# A nanobody against a Spongiibacter cytochrome c5 family protein

A loop methionine, flanked by prolines and a second methionine, marked the site on this cytochrome c5 family protein from Spongiibacter. Nothing was measured at the bench: the structures and all effects on binding were model predictions.

Target: MKIWPIPVGVMLLWCAPFVGAETGKSGEEVYQAICQACHASGVGNAPVMGDPVAWSSRAEAGMEALYDHAINGLSDKGVMPPMGMCMQCSEEEVKAAVDYILEQSR

Starting nanobody: QVQLQESGGGLVQAGGSLRLSCAVSGIIFSLAFLYWYRQAPGKQRELVAIIGPGDPTNYADSAKGRFTISRDNTKNTVYLQMDNLKPEDTAVYYCNADAPGGSYWGQGTQVTVSS

Structure prediction before any mutation:
Amino acid sequence: MKIWPIPVGVMLLWCAPFVGAETGKSGEEVYQAICQACHASGVGNAPVMGDPVAWSSRAEAGMEALYDHAINGLSDKGVMPPMGMCMQCSEEEVKAAVDYILEQSR
Amino acid sequence: QVQLQESGGGLVQAGGSLRLSCAVSGIIFSLAFLYWYRQAPGKQRELVAIIGPGDPTNYADSAKGRFTISRDNTKNTVYLQMDNLKPEDTAVYYCNADAPGGSYWGQGTQVTVSS
Repeated sequence: MKIWPIPVGVMLLWCAPFVGAETGKSGEEVYQAICQACHASGVGNAPVMGDPVAWSSRAEAGMEALYDHAINGLSDKGVMPPMGMCMQCSEEEVKAAVDYILEQSR
Repeated sequence: QVQLQESGGGLVQAGGSLRLSCAVSGIIFSLAFLYWYRQAPGKQRELVAIIGPGDPTNYADSAKGRFTISRDNTKNTVYLQMDNLKPEDTAVYYCNADAPGGSYWGQGTQVTVSS
């Protein structure tokens, strides 16, 4: 009677390297937390979210320009503060908020 | 011509309070974003607090719960109320304004917190 030994497969739980997910605030979460203070009502001459004319004209300069203005600020006819006043956001979270505003303004 | 003039700094014991003021002229103050920065000896200048048009505010983690930024558009003045001061709050505090046309800085006011 030959018993074939079944190899015990040691299932090594490979710990997937924890990709350091920064705080995963979505563009909508960032917008609701801080950006809406100006972009919901247009206070301080901010372009209003949901106004396709205001946002299409600004998007003509390209997405990199919009991201740069949100991150570094802009002072022309109105004022956009650096990082949209978000002192605890990453640049990627601020860019996600820009994307959210544009998605809502098409 | 734009001018920013800070006042209200000085020497205070730990646990004490100070109120900084920054009087601003030469901008459309109601459209401005107003900032308080500080720079301790040997450190980089850091943002402490922001107030925008319509009075939305934000604070650095080191300032939350102890410092309050406010503004008075009738006096063209921004304030920083600093409570429960600690020796690590010792710095030169700078007023900054972003307004249509540019960004402008005050000369700074010294705050010294002794233990």

Numbering runs sequentially along each chain, without an antibody scheme. That methionine, the target's Met85, lay against the nanobody's Phe33 (CDR1) and Ile50, Pro56 and Asn58 (CDR2). All mutations were in the nanobody, and each variant was built on and compared with the current lead, initially the starting sequence.

## Pro53→Leu and Pro100→Arg

This pair was flagged for a possible affinity loss. Pro53 in CDR2 had rested on the target's Gly44, and Pro100 in CDR3 on its Val79. The variant had no reliable pose, and neither mutation could be blamed individually.

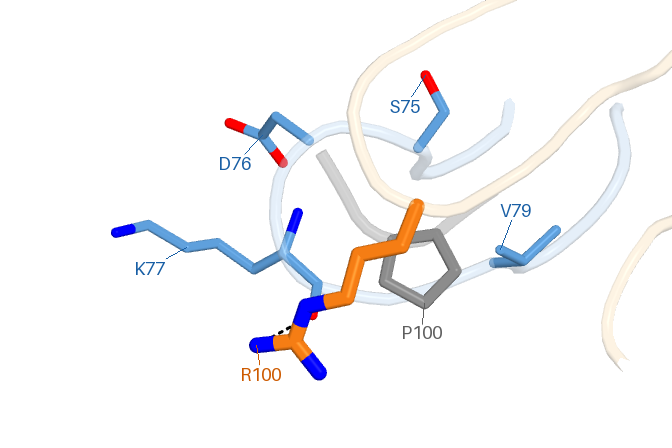
Pro100→Arg near the target's Ser75, Asp76, Lys77 and Val79, with the old side chain gray, the new one orange and target residues blue. Each close-up shows one of several predicted models, with close polar atoms joined by dashes; the text counts only contacts that most of the models share.

## Asn58→Ile

As modeled, Asn58→Ile appeared to impair binding severely. Asn58 had hydrogen-bonded to the backbone of the target's Met85 and leaned on Met87. Isoleucine has no polar group to offer that backbone, which may explain the uncertain placement.

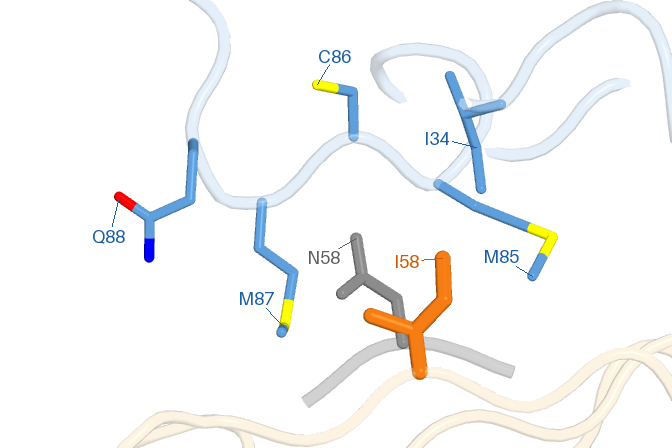
Asn58→Ile beside the target's Ile34, Met85, Met87 and Gln88.

## Phe33→Arg

With Phe33→Arg, the predicted verdict was a large impairment. The ring had covered the target's Val79, Pro81 and Met85, a nonpolar patch presumably ill suited to a charge. No dependable pose emerged.

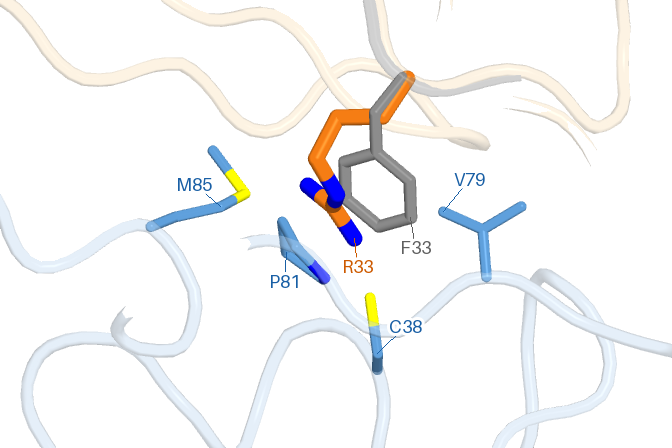
Phe33→Arg, overlaid on the earlier pose, with the target's Val79, Pro81 and Met85.

## Pro53→Thr and Asp98→Trp

These mutations were flagged for a possible affinity gain and became the current lead. In CDR3, Asp98 had only grazed the target's Ser75, Val79 and Pro82. Trp98 spread across Gly73, Leu74, Ser75, Pro81 and Pro82 and hydrogen-bonded to the Met80 backbone, chemistry that suits an indole's broad face and NH donor.

Thr53 merely brushed the target's Cys38, Val43 and Gly44, and the nanobody's Asp61 lost its hydrogen bond to the target's Gln88. The contacts pointed toward tryptophan, but this variant could not separate the mutations.

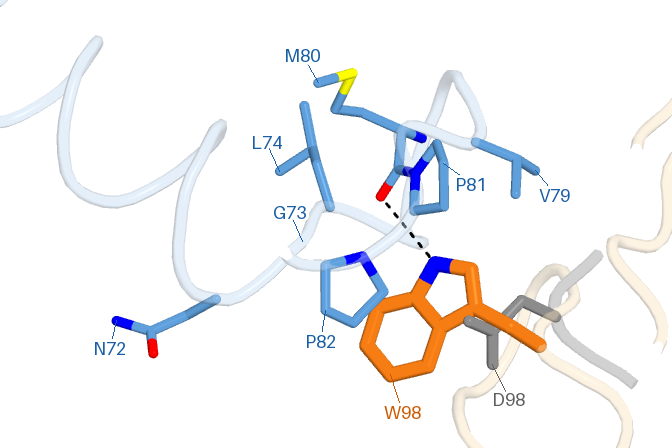
Asp98→Trp among the target's Gly73, Leu74, Met80, Pro81 and Pro82.

## Gly102→Leu

In the model, Gly102→Leu appeared to weaken binding greatly. This CDR3 glycine had only skimmed the target's Ser75, so lost contact hardly explained the unresolved pose. The loop may have needed glycine's conformational freedom.

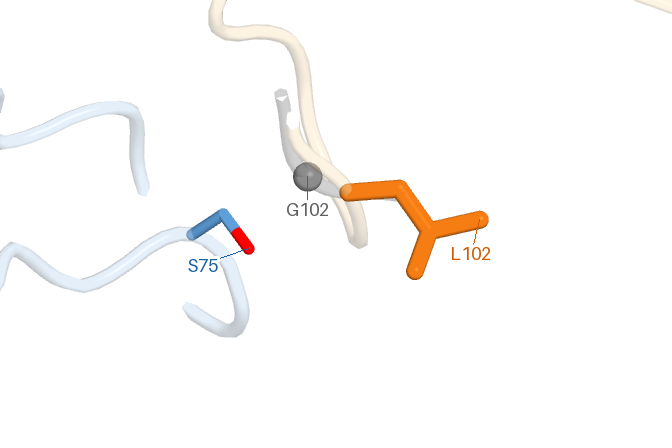
Gly102→Leu next to the target's Ser75.

## Ile50→Phe

Introducing Ile50→Phe brought a forecast of much poorer binding. Ile50 had nestled against the target's Met85 and Met87. Phenylalanine is also hydrophobic, yet gave no convincing pose, suggesting that shape mattered here.

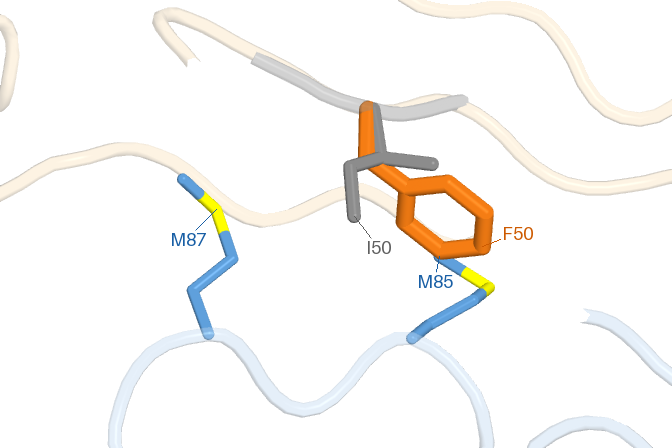
Ile50→Phe, overlaid on the earlier pose, with the target's Met85 and Met87.

## Thr57→Asp

Thr57→Asp raised a flag for a large predicted affinity loss. This CDR2 threonine had made only glancing contact with the target's Ile34 and Met85, and the variant could not be placed reliably. A charge near those nonpolar residues, or a disturbed loop, might have been responsible.

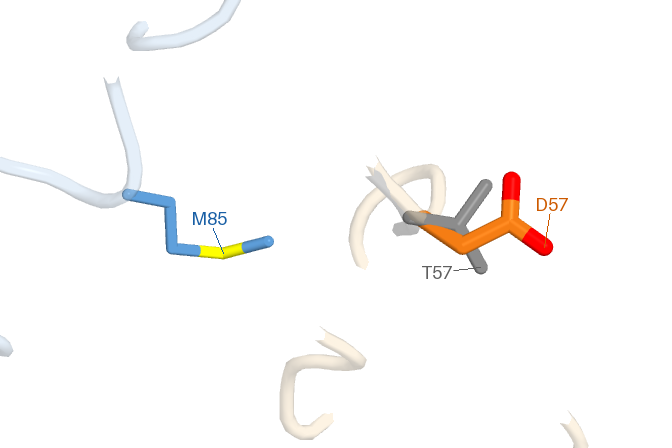
Thr57→Asp, overlaid on the earlier pose, near the target's Met85.

## Tyr59→Ile

Modeled binding declined with Tyr59→Ile. The backbone of Tyr59 in CDR2 had hydrogen-bonded to the target's Gln88, whereas Ile59 only brushed Met87 and Gln88. The side chain probably helped position the main chain.

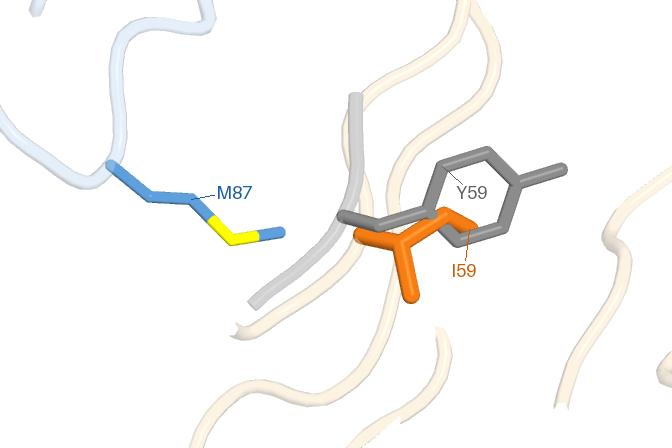
Tyr59→Ile near the target's Met87.

## Phe33→Leu

For Phe33→Leu, the computed verdict was severe impairment, with no trustworthy pose. Leucine kept the hydrophobic character, so the target's Val79, Pro81 and Met85 seemed to need the reach or flat face of the ring.

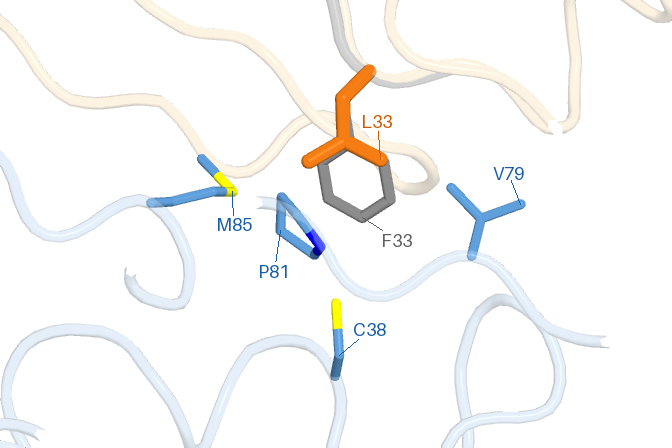
Phe33→Leu, overlaid on the earlier pose, with the target's Val79, Pro81 and Met85.

## Phe33→Val and Ala99→His

The pair was flagged for a possible steep drop in affinity, and its placement was uncertain. Valine again removed the ring from the target's Val79, Pro81 and Met85. Histidine added bulk in CDR3, where Ala99 had grazed Ser75 and Val79, but its share was unknown.

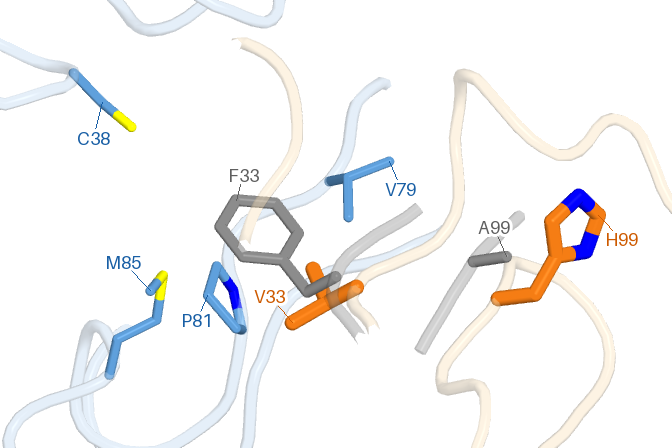
Phe33→Val and Ala99→His, with the target's Cys38, Val79, Pro81 and Met85.

## Pro100→Arg

Modeled alone, Pro100→Arg appeared to enhance binding and became the current lead. The proline's packing on the target's Val79 gave way to a hydrogen bond with the Asp76 backbone, plausibly within reach of a long, flexible donor. The earlier loss with this mutation might therefore have reflected Leu53, or the absence of Thr53 and Trp98.

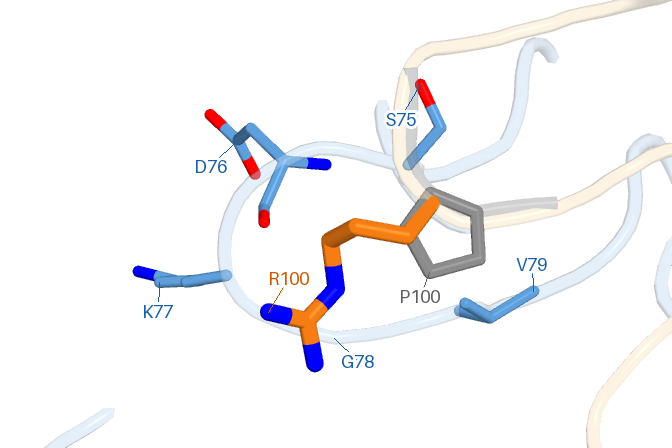
Pro100→Arg beside the target's loop from Ser75 to Val79.

## Pro56→Ile

With Pro56→Ile, the prediction was impairment. Both residues lay against the target's Ala37 and Met85, so the contacts did not explain it. Proline may have held CDR2 in a useful shape.

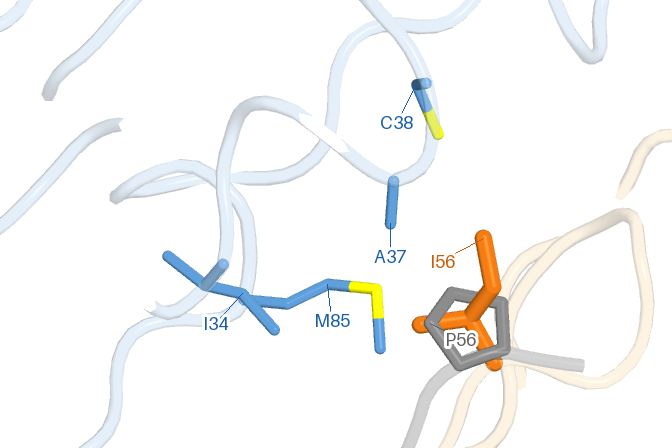
Pro56→Ile with the target's Ile34, Ala37, Cys38 and Met85.

## Thr53→Pro and Asn58→Thr

This pair was flagged as probably neutral for predicted affinity and was not kept. Pro53 regained its seat on the target's Gly44. Thr58 preserved the hydrogen bond to the Met85 backbone while packing against Ile34 and Met85 instead of Met87. A hydroxyl apparently could stand in for the amide, though the mutations might have offset each other.

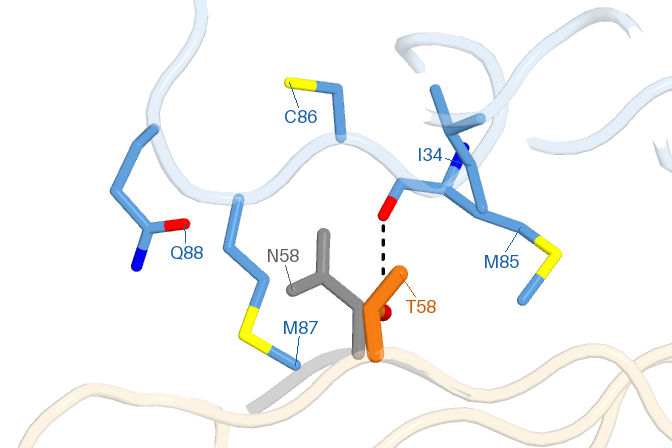
Asn58→Thr beside the target's Ile34, Met85, Met87 and Gln88.

## Thr53→Lys and Tyr59→Asp

Together these appeared, in the model, to damage binding badly, leaving no credible pose. Lysine put a charge where Thr53 had skirted the target's Cys38, Val43 and Gly44, and aspartate replaced the tyrosine whose backbone bonded to Gln88. Either could have been responsible.

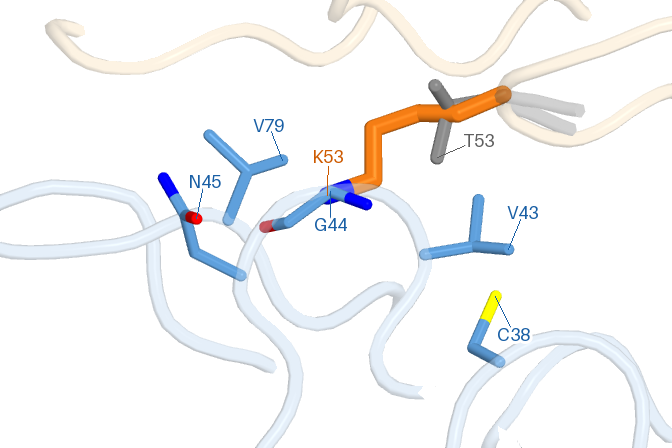
Thr53→Lys, overlaid on the earlier pose, near the target's Cys38, Val43 and Gly44.

## Ser103→Arg

Introducing Ser103→Arg gave a predicted improvement, and it became the current lead. Ser103 in CDR3 had made no lasting contact, and arginine only grazed the target's Pro82. Meanwhile, the nanobody's Gly102 lost a backbone hydrogen bond to the target's Ser75. These contacts left the gain unexplained.

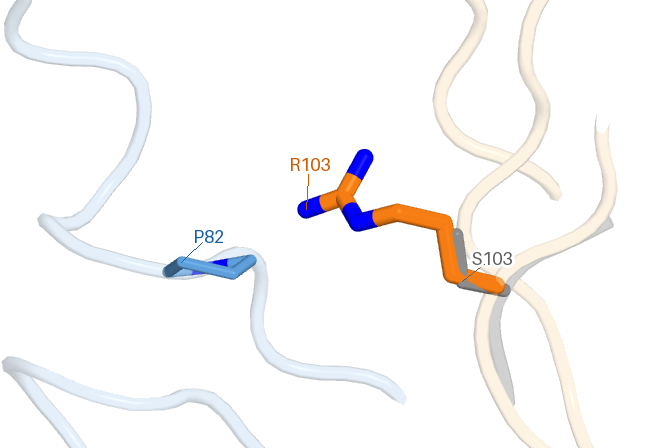
Ser103→Arg near the target's Pro82.

## Asn58→Gly

Asn58→Gly was flagged for a possible affinity loss. The hydrogen bond to the target's Met85 backbone disappeared, and only a faint touch on Met87 remained. This again suggested a need for a polar side chain.

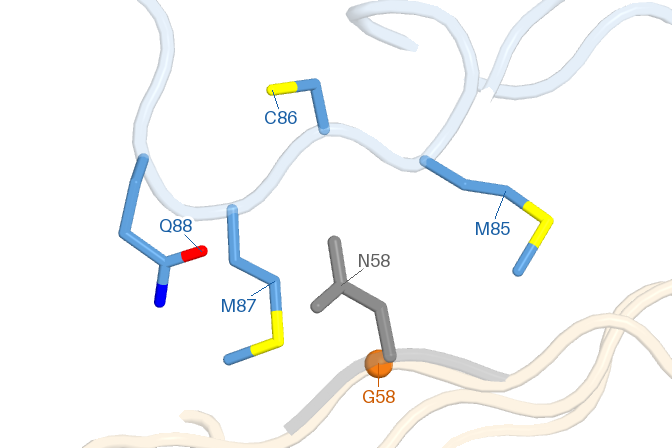
Asn58→Gly beside the target's Met85, Cys86, Met87 and Gln88.

## Thr53→Ile

Modeling Thr53→Ile appeared to leave binding essentially unaffected, so threonine stayed. Isoleucine settled onto the target's Val43 and Gly44, which threonine had only brushed. Closer packing there evidently added little.

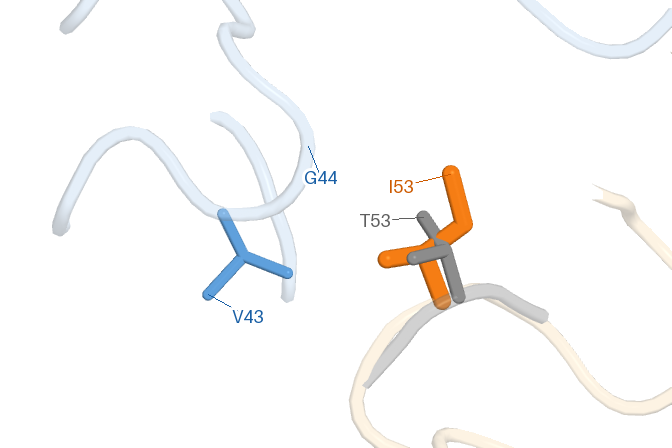
Thr53→Ile with the target's Val43 and Gly44.

## Asn58→Tyr and Trp98→Asn

With both introduced, the predicted verdict was a large impairment, without a reliable pose. Tyrosine was probably too long to reproduce Asn58's bond to the target's Met85. Asparagine removed the indole, which by then both covered the loop around Pro81 and bonded to the Leu74 and Met80 backbones. The two effects could not be separated.

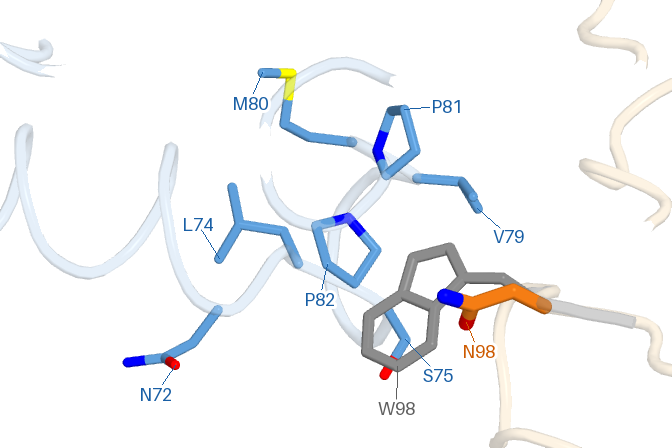
Trp98→Asn, overlaid on the earlier pose, with the target's Leu74, Met80, Pro81 and Pro82.

## Ile50→Glu and Thr57→Ile

These were flagged for a possible large affinity loss. Glu50 still lay against the target's Met85 and Met87, probably a costly setting for a carboxylate, while Ile57 lost threonine's light contacts. The nanobody's Leu31 gained packing on the target's Gly44, but Tyr59 lost its bond to Gln88. Neither mutation was tested alone.

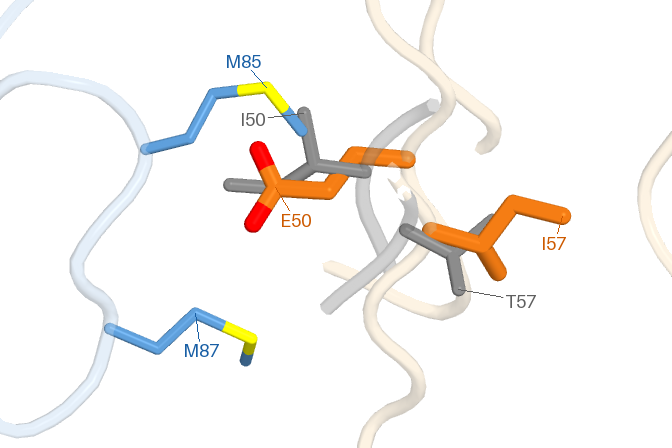
Ile50→Glu and Thr57→Ile near the target's Met85 and Met87.

## The final design

The best design carried Pro53→Thr, Asp98→Trp, Pro100→Arg and Ser103→Arg. It was predicted to bind far better than the start, with a confidently modeled interface.

Final nanobody: QVQLQESGGGLVQAGGSLRLSCAVSGIIFSLAFLYWYRQAPGKQRELVAIIGTGDPTNYADSAKGRFTISRDNTKNTVYLQMDNLKPEDTAVYYCNAWARGGRYWGQGTQVTVSS

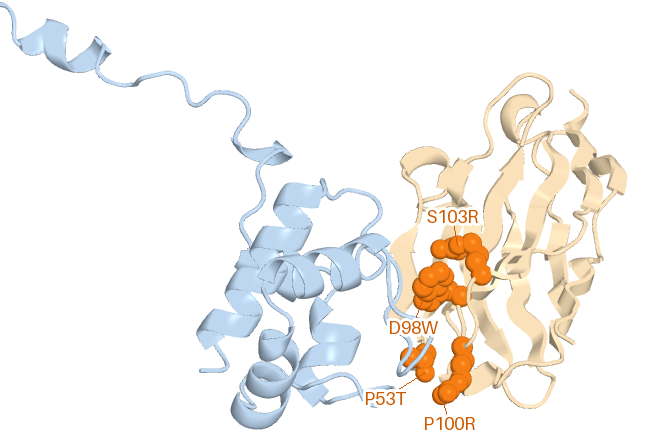
The final complex, with the target pale blue, the nanobody pale orange and the mutated side chains as orange spheres.

## What the target wants

The predictions favored well-fitted nonpolar packing around the target's Met85. In the nanobody, that meant an aromatic Phe33 over the target's Val79, Pro81 and Met85, an aliphatic Ile50 against Met85 and Met87, and Pro56 against Ala37. Framework Leu47, never varied, also lay on Met87.

They also favored a short hydrogen-bonding side chain at nanobody position 58, asparagine or possibly threonine, and Tyr59, whose backbone reached the target's Gln88. In CDR3, the preferred designs had Trp98, combining broad packing with bonds to the target's backbone, and arginines at 100 and 103. Neither arginine was among the final model's firm contacts, although the nanobody's Gly101 bonded backbone to backbone with the target's Ser75.

Threonine and isoleucine were about equally acceptable at nanobody position 53. The predictions argued against shrinking Phe33, enlarging Ile50 or Gly102, replacing Pro56 or Tyr59 with isoleucine, removing the polar group at 58, and placing charges at 33, 57 or probably 50.